Interviewer: An arginine, long and positively charged, sits on a strand of our target, a DUF2218 domain-containing protein from Alphaproteobacteria. The binder is a 122-residue nanobody.

The target sequence is: MSEPVTLLAEARVETPAASRYLAQLCKHWSHKFPETVFSPERGVVPFGEGRSATFEADAEGLTLRVAAPDLARLTRLEAVVAEHLTRFAARENLGGIAWTRLA

The starting nanobody is: ELQLVESGGGLVQAGGSLTVSCAASGRGFSILAMAWSRQAPGKERELVAGIFSDGSTQYADTVKGRFTISRDNAKNTLYLQMNSLKPEDTAMYYCAAIASRRGRNTGYQAYWGQGTQVTVSG

A model of the two together, with the target as the first chain:
């Protein structure tokens, strides 16, 4: 039996409202994923089955990280997280969210 | 395997205080965060408080100012000090850890204990 492999991707978004978006993202998912934990600077959403999202906020921006056991699920998480951030940040009109795949 | 065992639940009068504890054991895990959640009869499980490894904390609005989460890293133990207890705080309290296995490149997973019952009368 092969052990699960975690694929990771990261994106960085510059915004003065990073902590607010972090809280919105985590509170949104806390309804379905009650294991979700967040503070003004950090958040984690364990989606199950090797999938998770992690958020880090500082004064200048928000770092998004997603993890998944294969590329298809990673790609879906990238899209889901980006869609939710874009919706919460609609008044700011953030530019496209660029993901970098990590080793 | 990462195991979580809660203790300290019991019956307490309204206005009283109680501390619940959670002992974490297991090798080969990196714990990012620990939390207390609760579930009352007929209700969904809700987060009560969380704490990250850097000490930053989160509280549900319904418990702010009354409950305090803390962690003793040397004893690998999570605590929830509950003051000014109300009948609405009656629930099964669950300890959770959000962790990954070191060296396995798995994502973060939630691990749960079996729960400890807190009953607030009056």

How should we read the comparisons?

Designer: Every structure and binding effect here is a model's prediction, and none is an experimental finding. Each mutant is built on the current lead, the best design so far, and compared with it. Numbering runs sequentially along each chain and follows no antibody scheme.

Interviewer: Does Ala33→Arg, in the nanobody's CDR1 loop, improve binding?

Designer: No, it makes predicted binding worse. A methyl group gives way to a long, charged side chain, but neither the start nor the mutant docks reliably, so contacts cannot explain the loss.

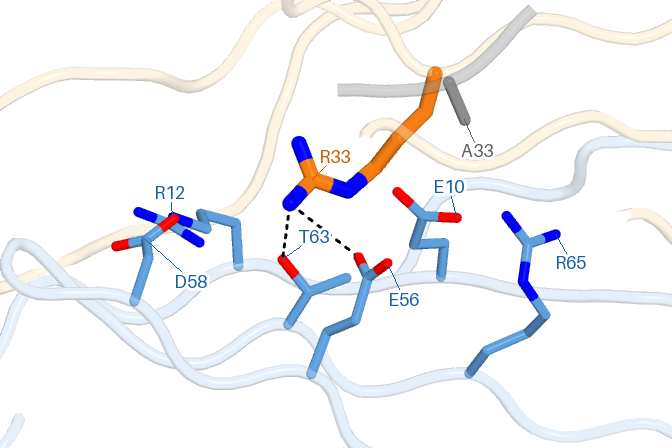
Ala33→Arg, with the old binder laid onto the new pose, the old side chain gray, the new one orange, and target residues including Glu10, Glu56 and Arg65 blue. In every panel, a dashed line is a polar contact in that particular model; the description keeps to bonds found in a majority of the models.

Interviewer: What's the outcome of Gln58→Val in CDR2, with Thr106→Ser and Gln109→Asn in CDR3?

Designer: A predicted reduction in binding. Valine replaces an amide with a branched hydrocarbon, and the other substitutions trim polar side chains. The pose stays uncertain, and the blame cannot be divided.

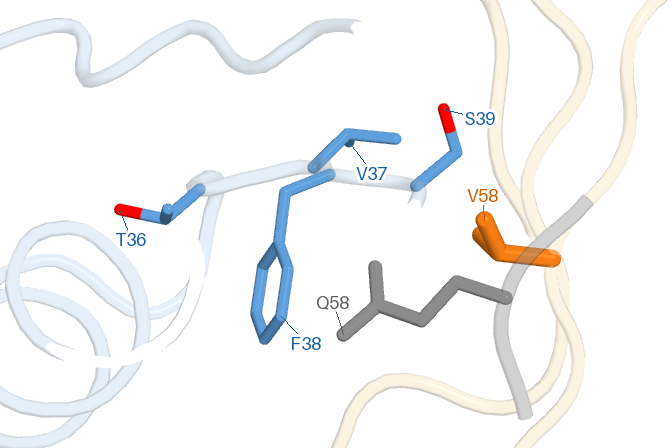
Gln58→Val with target residues Thr36, Val37, Phe38 and Ser39.

Interviewer: Summarise the consequence of Phe52→Leu in CDR2, with Asn105→Tyr and Tyr108→Lys in CDR3.

Designer: Reduced binding, as modelled. Aromatic rings leave positions 52 and 108, and one arrives at 105. Without a dependable pose, I cannot say what any of them faces.

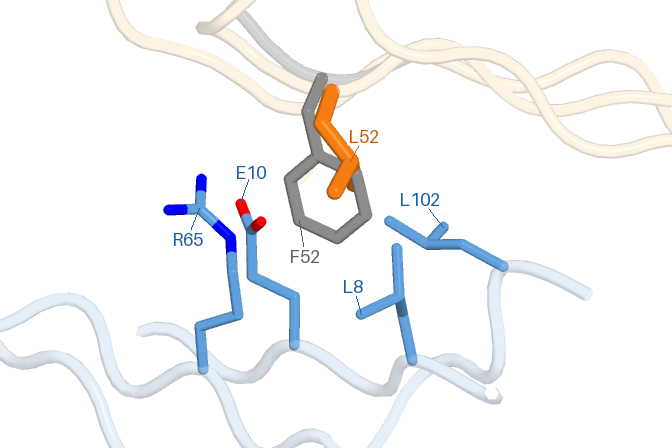
Phe52→Leu, with the old binder laid onto the new pose, and target residues Leu8, Glu10, Arg65 and Leu102.

Interviewer: Does Gln58→Asp improve binding?

Designer: No, it is predicted to weaken it. Aspartate is shorter and negatively charged, and its side chain cannot donate a hydrogen bond. The docking is too uncertain to tell which difference matters.

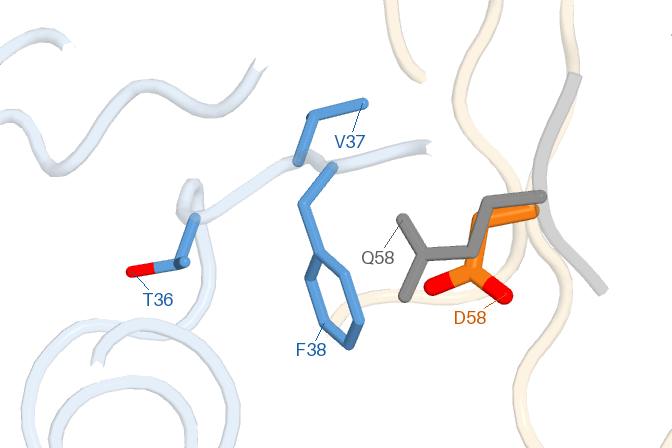
Gln58→Asp with target residues Thr36, Val37 and Phe38.

Interviewer: What's the outcome of Tyr108→Asn?

Designer: A reduction in computed binding. This CDR3 position stays polar but gives up its broad ring. That might cost packing, though there is no trustworthy interface to confirm it.

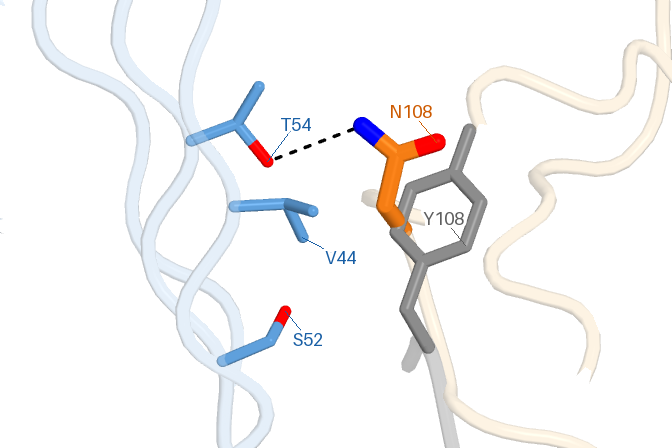
Tyr108→Asn with target residues Val44, Ser52 and Thr54.

Interviewer: Summarise the effect of Phe52→Leu alone.

Designer: Weaker predicted binding. Leucine is still hydrophobic, so the ring's size or shape may matter, but neither design settles clearly on the target.

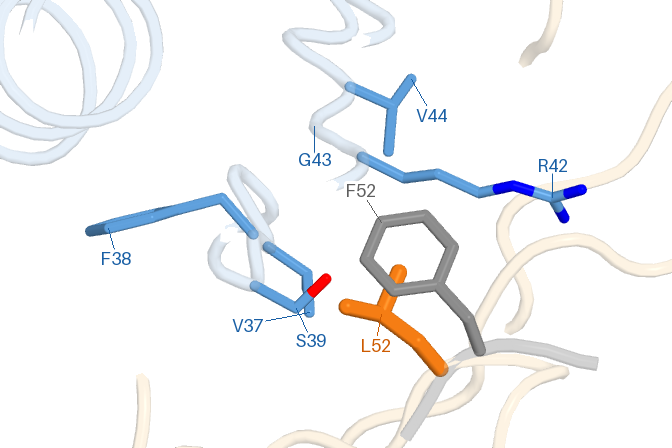
Phe52→Leu with target residues Val37 to Ser39 and Arg42 to Val44.

Interviewer: Does Leu32→Tyr, in CDR1, improve binding?

Designer: No, the prediction is worse. Tyrosine adds bulk and a hydroxyl, but the placement remains unresolved and offers no explanation. The starting nanobody is still the current lead.

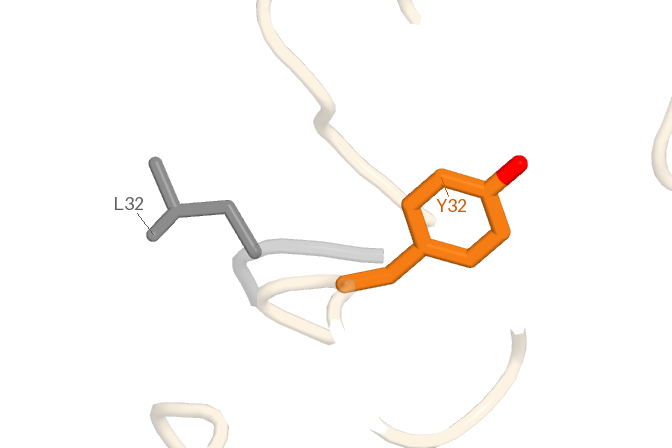
Leu32→Tyr, with the old binder laid onto the new pose and no target residue close enough to draw.

Interviewer: What's the outcome of Asp54→Glu and Ser56→Gly in CDR2, with Arg104→Lys in CDR3?

Designer: A large predicted improvement, and all three carry forward in the current lead. The nanobody now takes a well-defined pose. Its Glu54 forms a salt bridge with target Arg42, its Gly56 grazes target Ser39, and its Lys104 makes no lasting contact. Glutamate's extra methylene may help the charge reach the arginine, but this mutant cannot assign credit to any one substitution.

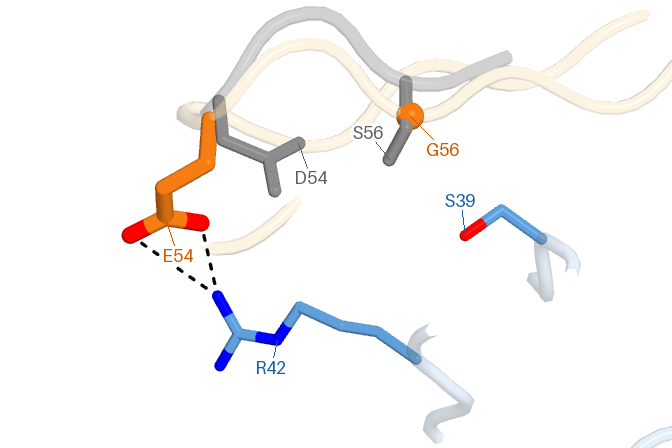
Asp54→Glu and Ser56→Gly with target residues Ser39 and Arg42.

Interviewer: Summarise the consequence of the reversal Lys104→Arg.

Designer: Greatly reduced binding in the model, and the pose becomes uncertain again. Lysine therefore matters alongside Glu54 and Gly56, and it stays. The contacts do not explain why, since it has no steady partner on the target. An effect on the shape of CDR3 is one possibility.

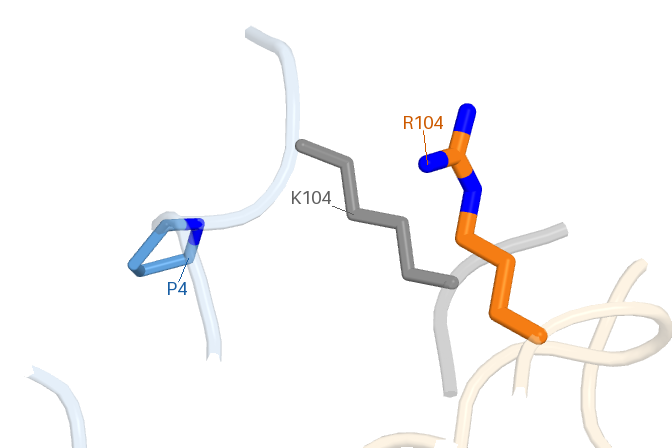
Lys104→Arg with target residue Pro4.

Interviewer: Does Gln58→Leu improve binding?

Designer: No, it makes predicted binding far worse. The nanobody's Gln58 lies against target Phe38 and hydrogen-bonds to its backbone, whereas the mutant has no reliable placement. Leucine is similar in size but lacks the amide, which suggests that the bond helps position the nanobody.

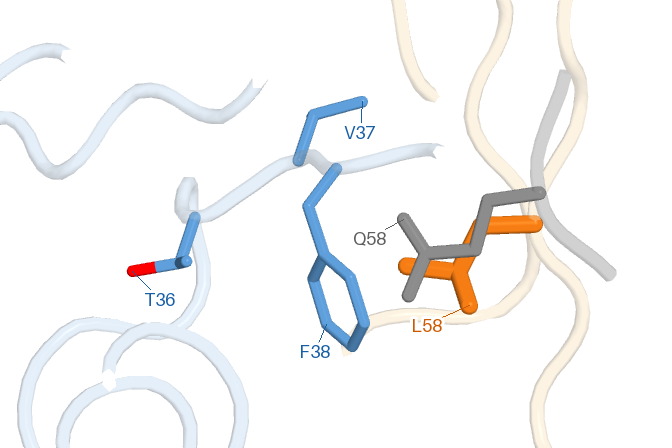
Gln58→Leu with target residues Thr36, Val37 and Phe38.

Interviewer: What's the outcome of Ser53→Asp, in CDR2?

Designer: An improvement in predicted binding, making this the current lead. Serine has no consistent target contact, while aspartate forms a salt bridge with target Arg42. The neighbouring Glu54 keeps its own bridge and now also rests against that arginine. Arginine's broad charged group can engage more than one carboxylate, which probably explains why adjacent acids suit this spot.

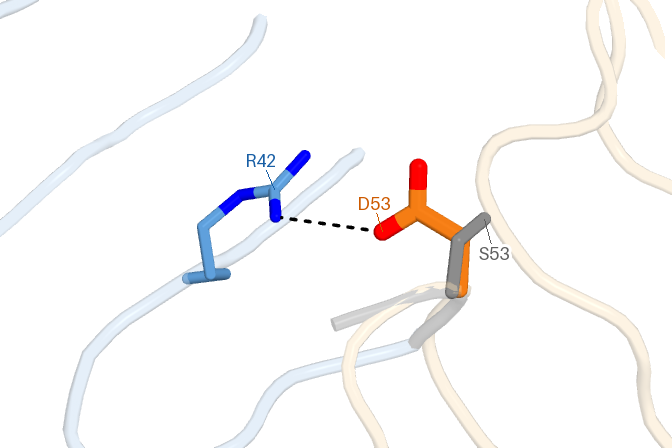
Ser53→Asp with target residue Arg42.

Interviewer: Summarise the effect of Leu32→His, Gln58→Tyr and Ala110→Asn, one in each CDR.

Designer: Much weaker modelled binding. In the current lead, Leu32 meets target Val44, Gln58 bonds to the backbone of target Phe38, and Ala110 sits against target Glu35. The mutant no longer docks convincingly. It makes positions 32 and 110 polar and replaces the amide at 58 with a ring, and any of these could be responsible.

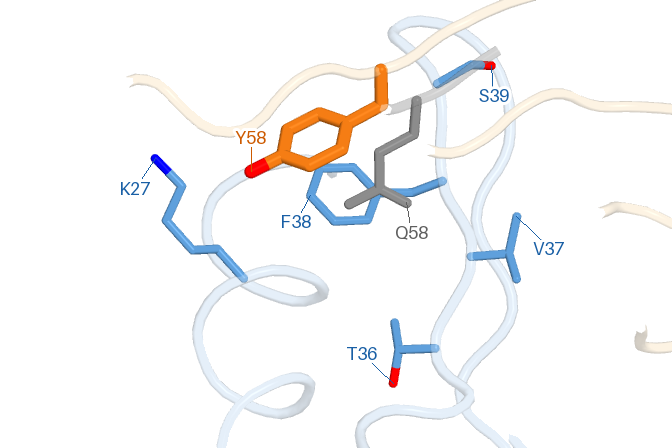
Gln58→Tyr with target residues Lys27 and Thr36 to Ser39.

Interviewer: Does Asp53→Ile improve binding?

Designer: No, predicted binding falls sharply. The salt bridge from position 53 to target Arg42 disappears, and isoleucine finds no stable partner. Serine lacks that bridge too, yet trails aspartate by less, so a branched hydrophobe may carry an extra cost in this loop.

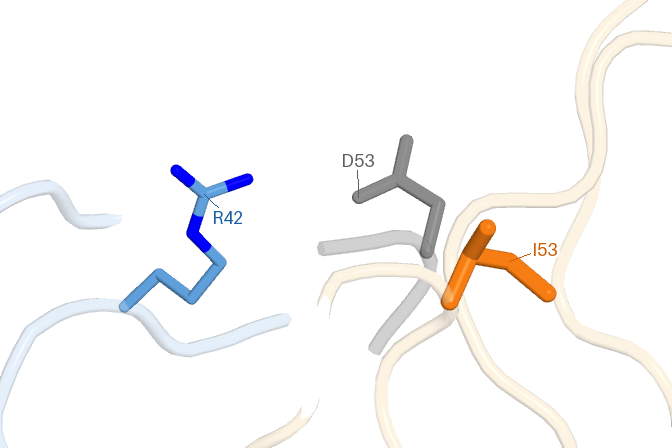
Asp53→Ile with target residue Arg42.

Interviewer: What's the outcome of Phe52→Leu with Gly107→Tyr and Tyr108→Asp?

Designer: A large predicted reduction. The nanobody's Phe52 spans target Val37, Phe38, Ser39, Arg42, Gly43 and Val44, while leucine retains only Ser39. In CDR3, Tyr107 leans on target Thr6, which glycine only brushes. Asp108 still touches target Val44, but loses tyrosine's contact with target Thr54 and the backbone hydrogen bond to target Ser52. The nanobody's Glu54 also lets go of Arg42. With so much changing, no single cause can be picked out.

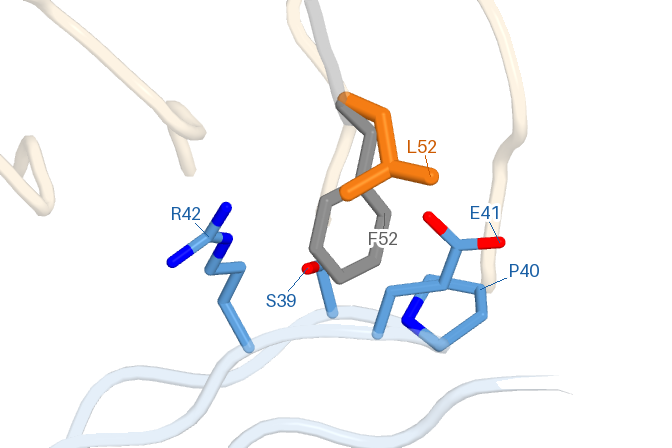
Phe52→Leu, with the old binder laid onto the new pose, and target residues Ser39, Pro40, Glu41 and Arg42.

Interviewer: Summarise the consequence of Phe52→Leu by itself in the current lead.

Designer: Greatly reduced binding is predicted. Leucine keeps target Val37, Phe38 and Ser39 but no longer reaches Arg42, Gly43 or Val44. The nanobody's Glu54 loses both its packing and its salt bridge with Arg42, and a new bridge from nanobody Arg101 to target Glu3 does not compensate. I infer that the flat ring covers both strands and helps hold CDR2 where its acids can work.

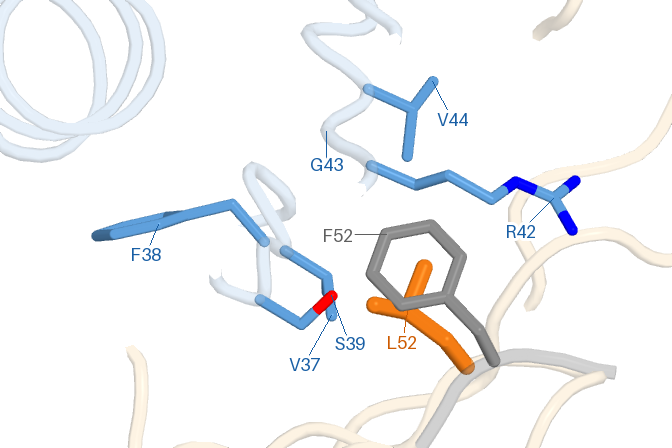
Phe52→Leu with target residues Val37 to Ser39 and Arg42 to Val44.

Interviewer: Does Gln58→Leu improve binding now that Asp53 is present?

Designer: No, the prediction is again far worse. This time leucine can be placed, and it still lies against target Phe38, but the hydrogen bond to the backbone is gone. That points to the amide as the valuable feature, since hydrophobic contact alone seems insufficient.

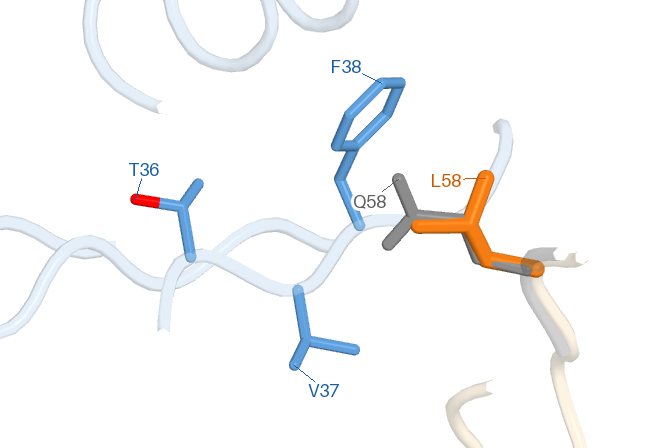
Gln58→Leu with target residues Thr36, Val37 and Phe38.

Interviewer: What's the outcome of Ala33→Thr?

Designer: A steep drop in computed binding. The nanobody's Ala33 nestles against target Val37, and with threonine the pose becomes unreliable. There may be room for little more than a methyl group, which would also fit the earlier result with arginine.

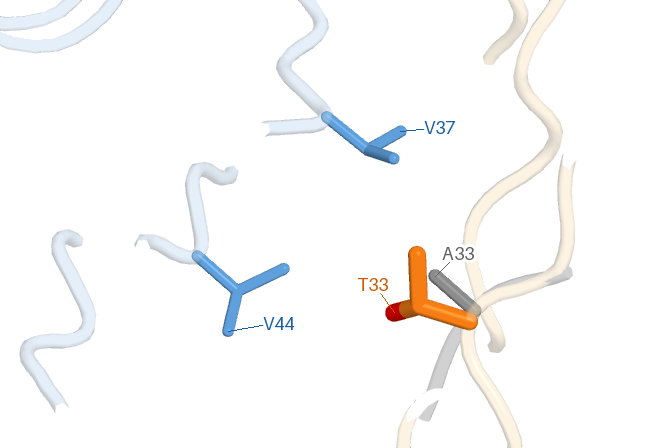
Ala33→Thr, with the mutant laid onto the earlier design's pose, and target residues Val37 and Val44.

Interviewer: Summarise the effect of Ile98→Ser, in CDR3.

Designer: Much weaker predicted binding. Isoleucine covers a hydrophobic patch of target Val37, Val44 and Pro46, while serine reaches only Val44. The pose shifts, and the nanobody's Tyr108 loses its own contact with Val44. A small polar side chain probably leaves the patch underfilled.

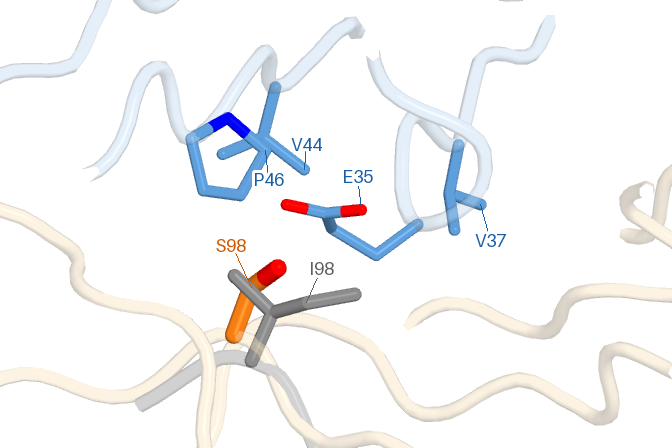
Ile98→Ser with target residues Glu35, Val37, Val44 and Pro46.

Interviewer: Does Gly107→Ala, in CDR3, improve binding?

Designer: Yes, predicted binding improves, and the substitution is kept. Glycine only skims target Thr6, Ser52 and Ala67, whereas alanine settles against target Gly50 and Arg51. The methyl group may fill a small gap or steady the loop. Tyrosine appears here only alongside other substitutions, so the size limit is unknown.

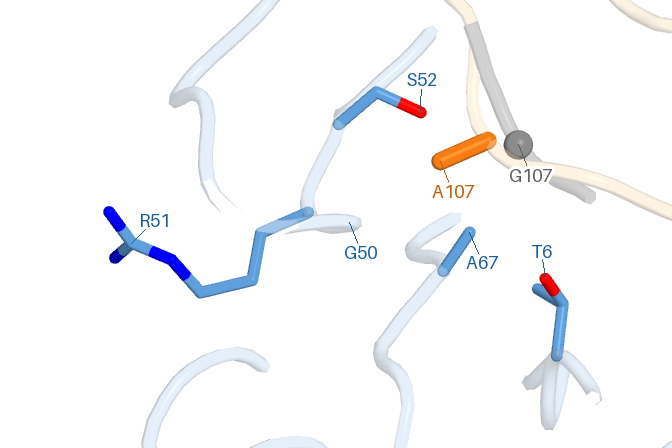
Gly107→Ala with target residues Thr6, Gly50, Arg51, Ser52 and Ala67.

Interviewer: Which design comes out best overall?

Designer: The one carrying Ser53→Asp, Asp54→Glu, Ser56→Gly, Arg104→Lys and Gly107→Ala. It is predicted to bind far better than the start, with a confidently modelled interface.

Its sequence is: ELQLVESGGGLVQAGGSLTVSCAASGRGFSILAMAWSRQAPGKERELVAGIFDEGGTQYADTVKGRFTISRDNAKNTLYLQMNSLKPEDTAMYYCAAIASRRGKNTAYQAYWGQGTQVTVSG

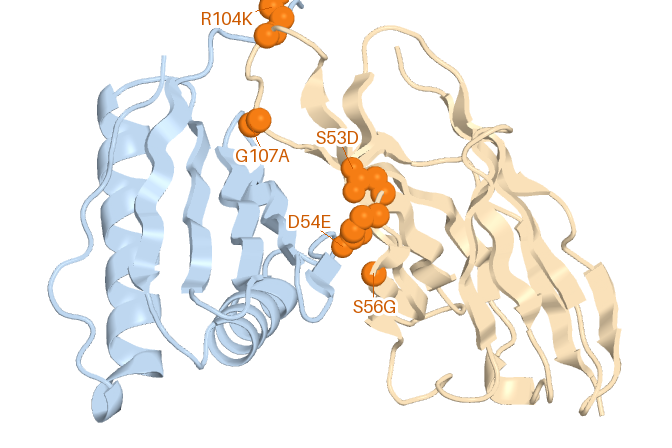
The whole final complex, with the target pale blue, the binder pale orange, and side chains that differ from the start as orange spheres.

Interviewer: What does this target want from a binder?

Designer: The predictions favor hydrophobic cover over target Val37, Val44 and Pro46. On the nanobody, that means an aromatic ring at 52, a substantial nonpolar side chain such as isoleucine at 98, and a small alanine at 33, with Leu32 and Tyr108 alongside. They also favor acids at 53 and 54 to pair with target Arg42, and glutamine at 58 to bond with the backbone of target Phe38.

In CDR3, they prefer alanine to glycine at 107, and lysine to arginine at 104, although no contact accounts for the latter. The nanobody's Asn105 and Tyr108 make backbone hydrogen bonds to target Thr6 and Ser52 respectively, while its Ala110 and framework Trp112 rest against target Glu35. The separate worth of those contacts is untested.

The predictions argue against shrinking nanobody positions 52 or 98, enlarging 33, putting a branched hydrophobe at 53, or giving up the amide at 58. Even substitutions that look conservative, such as phenylalanine to leucine or lysine to arginine, can carry a large predicted cost here.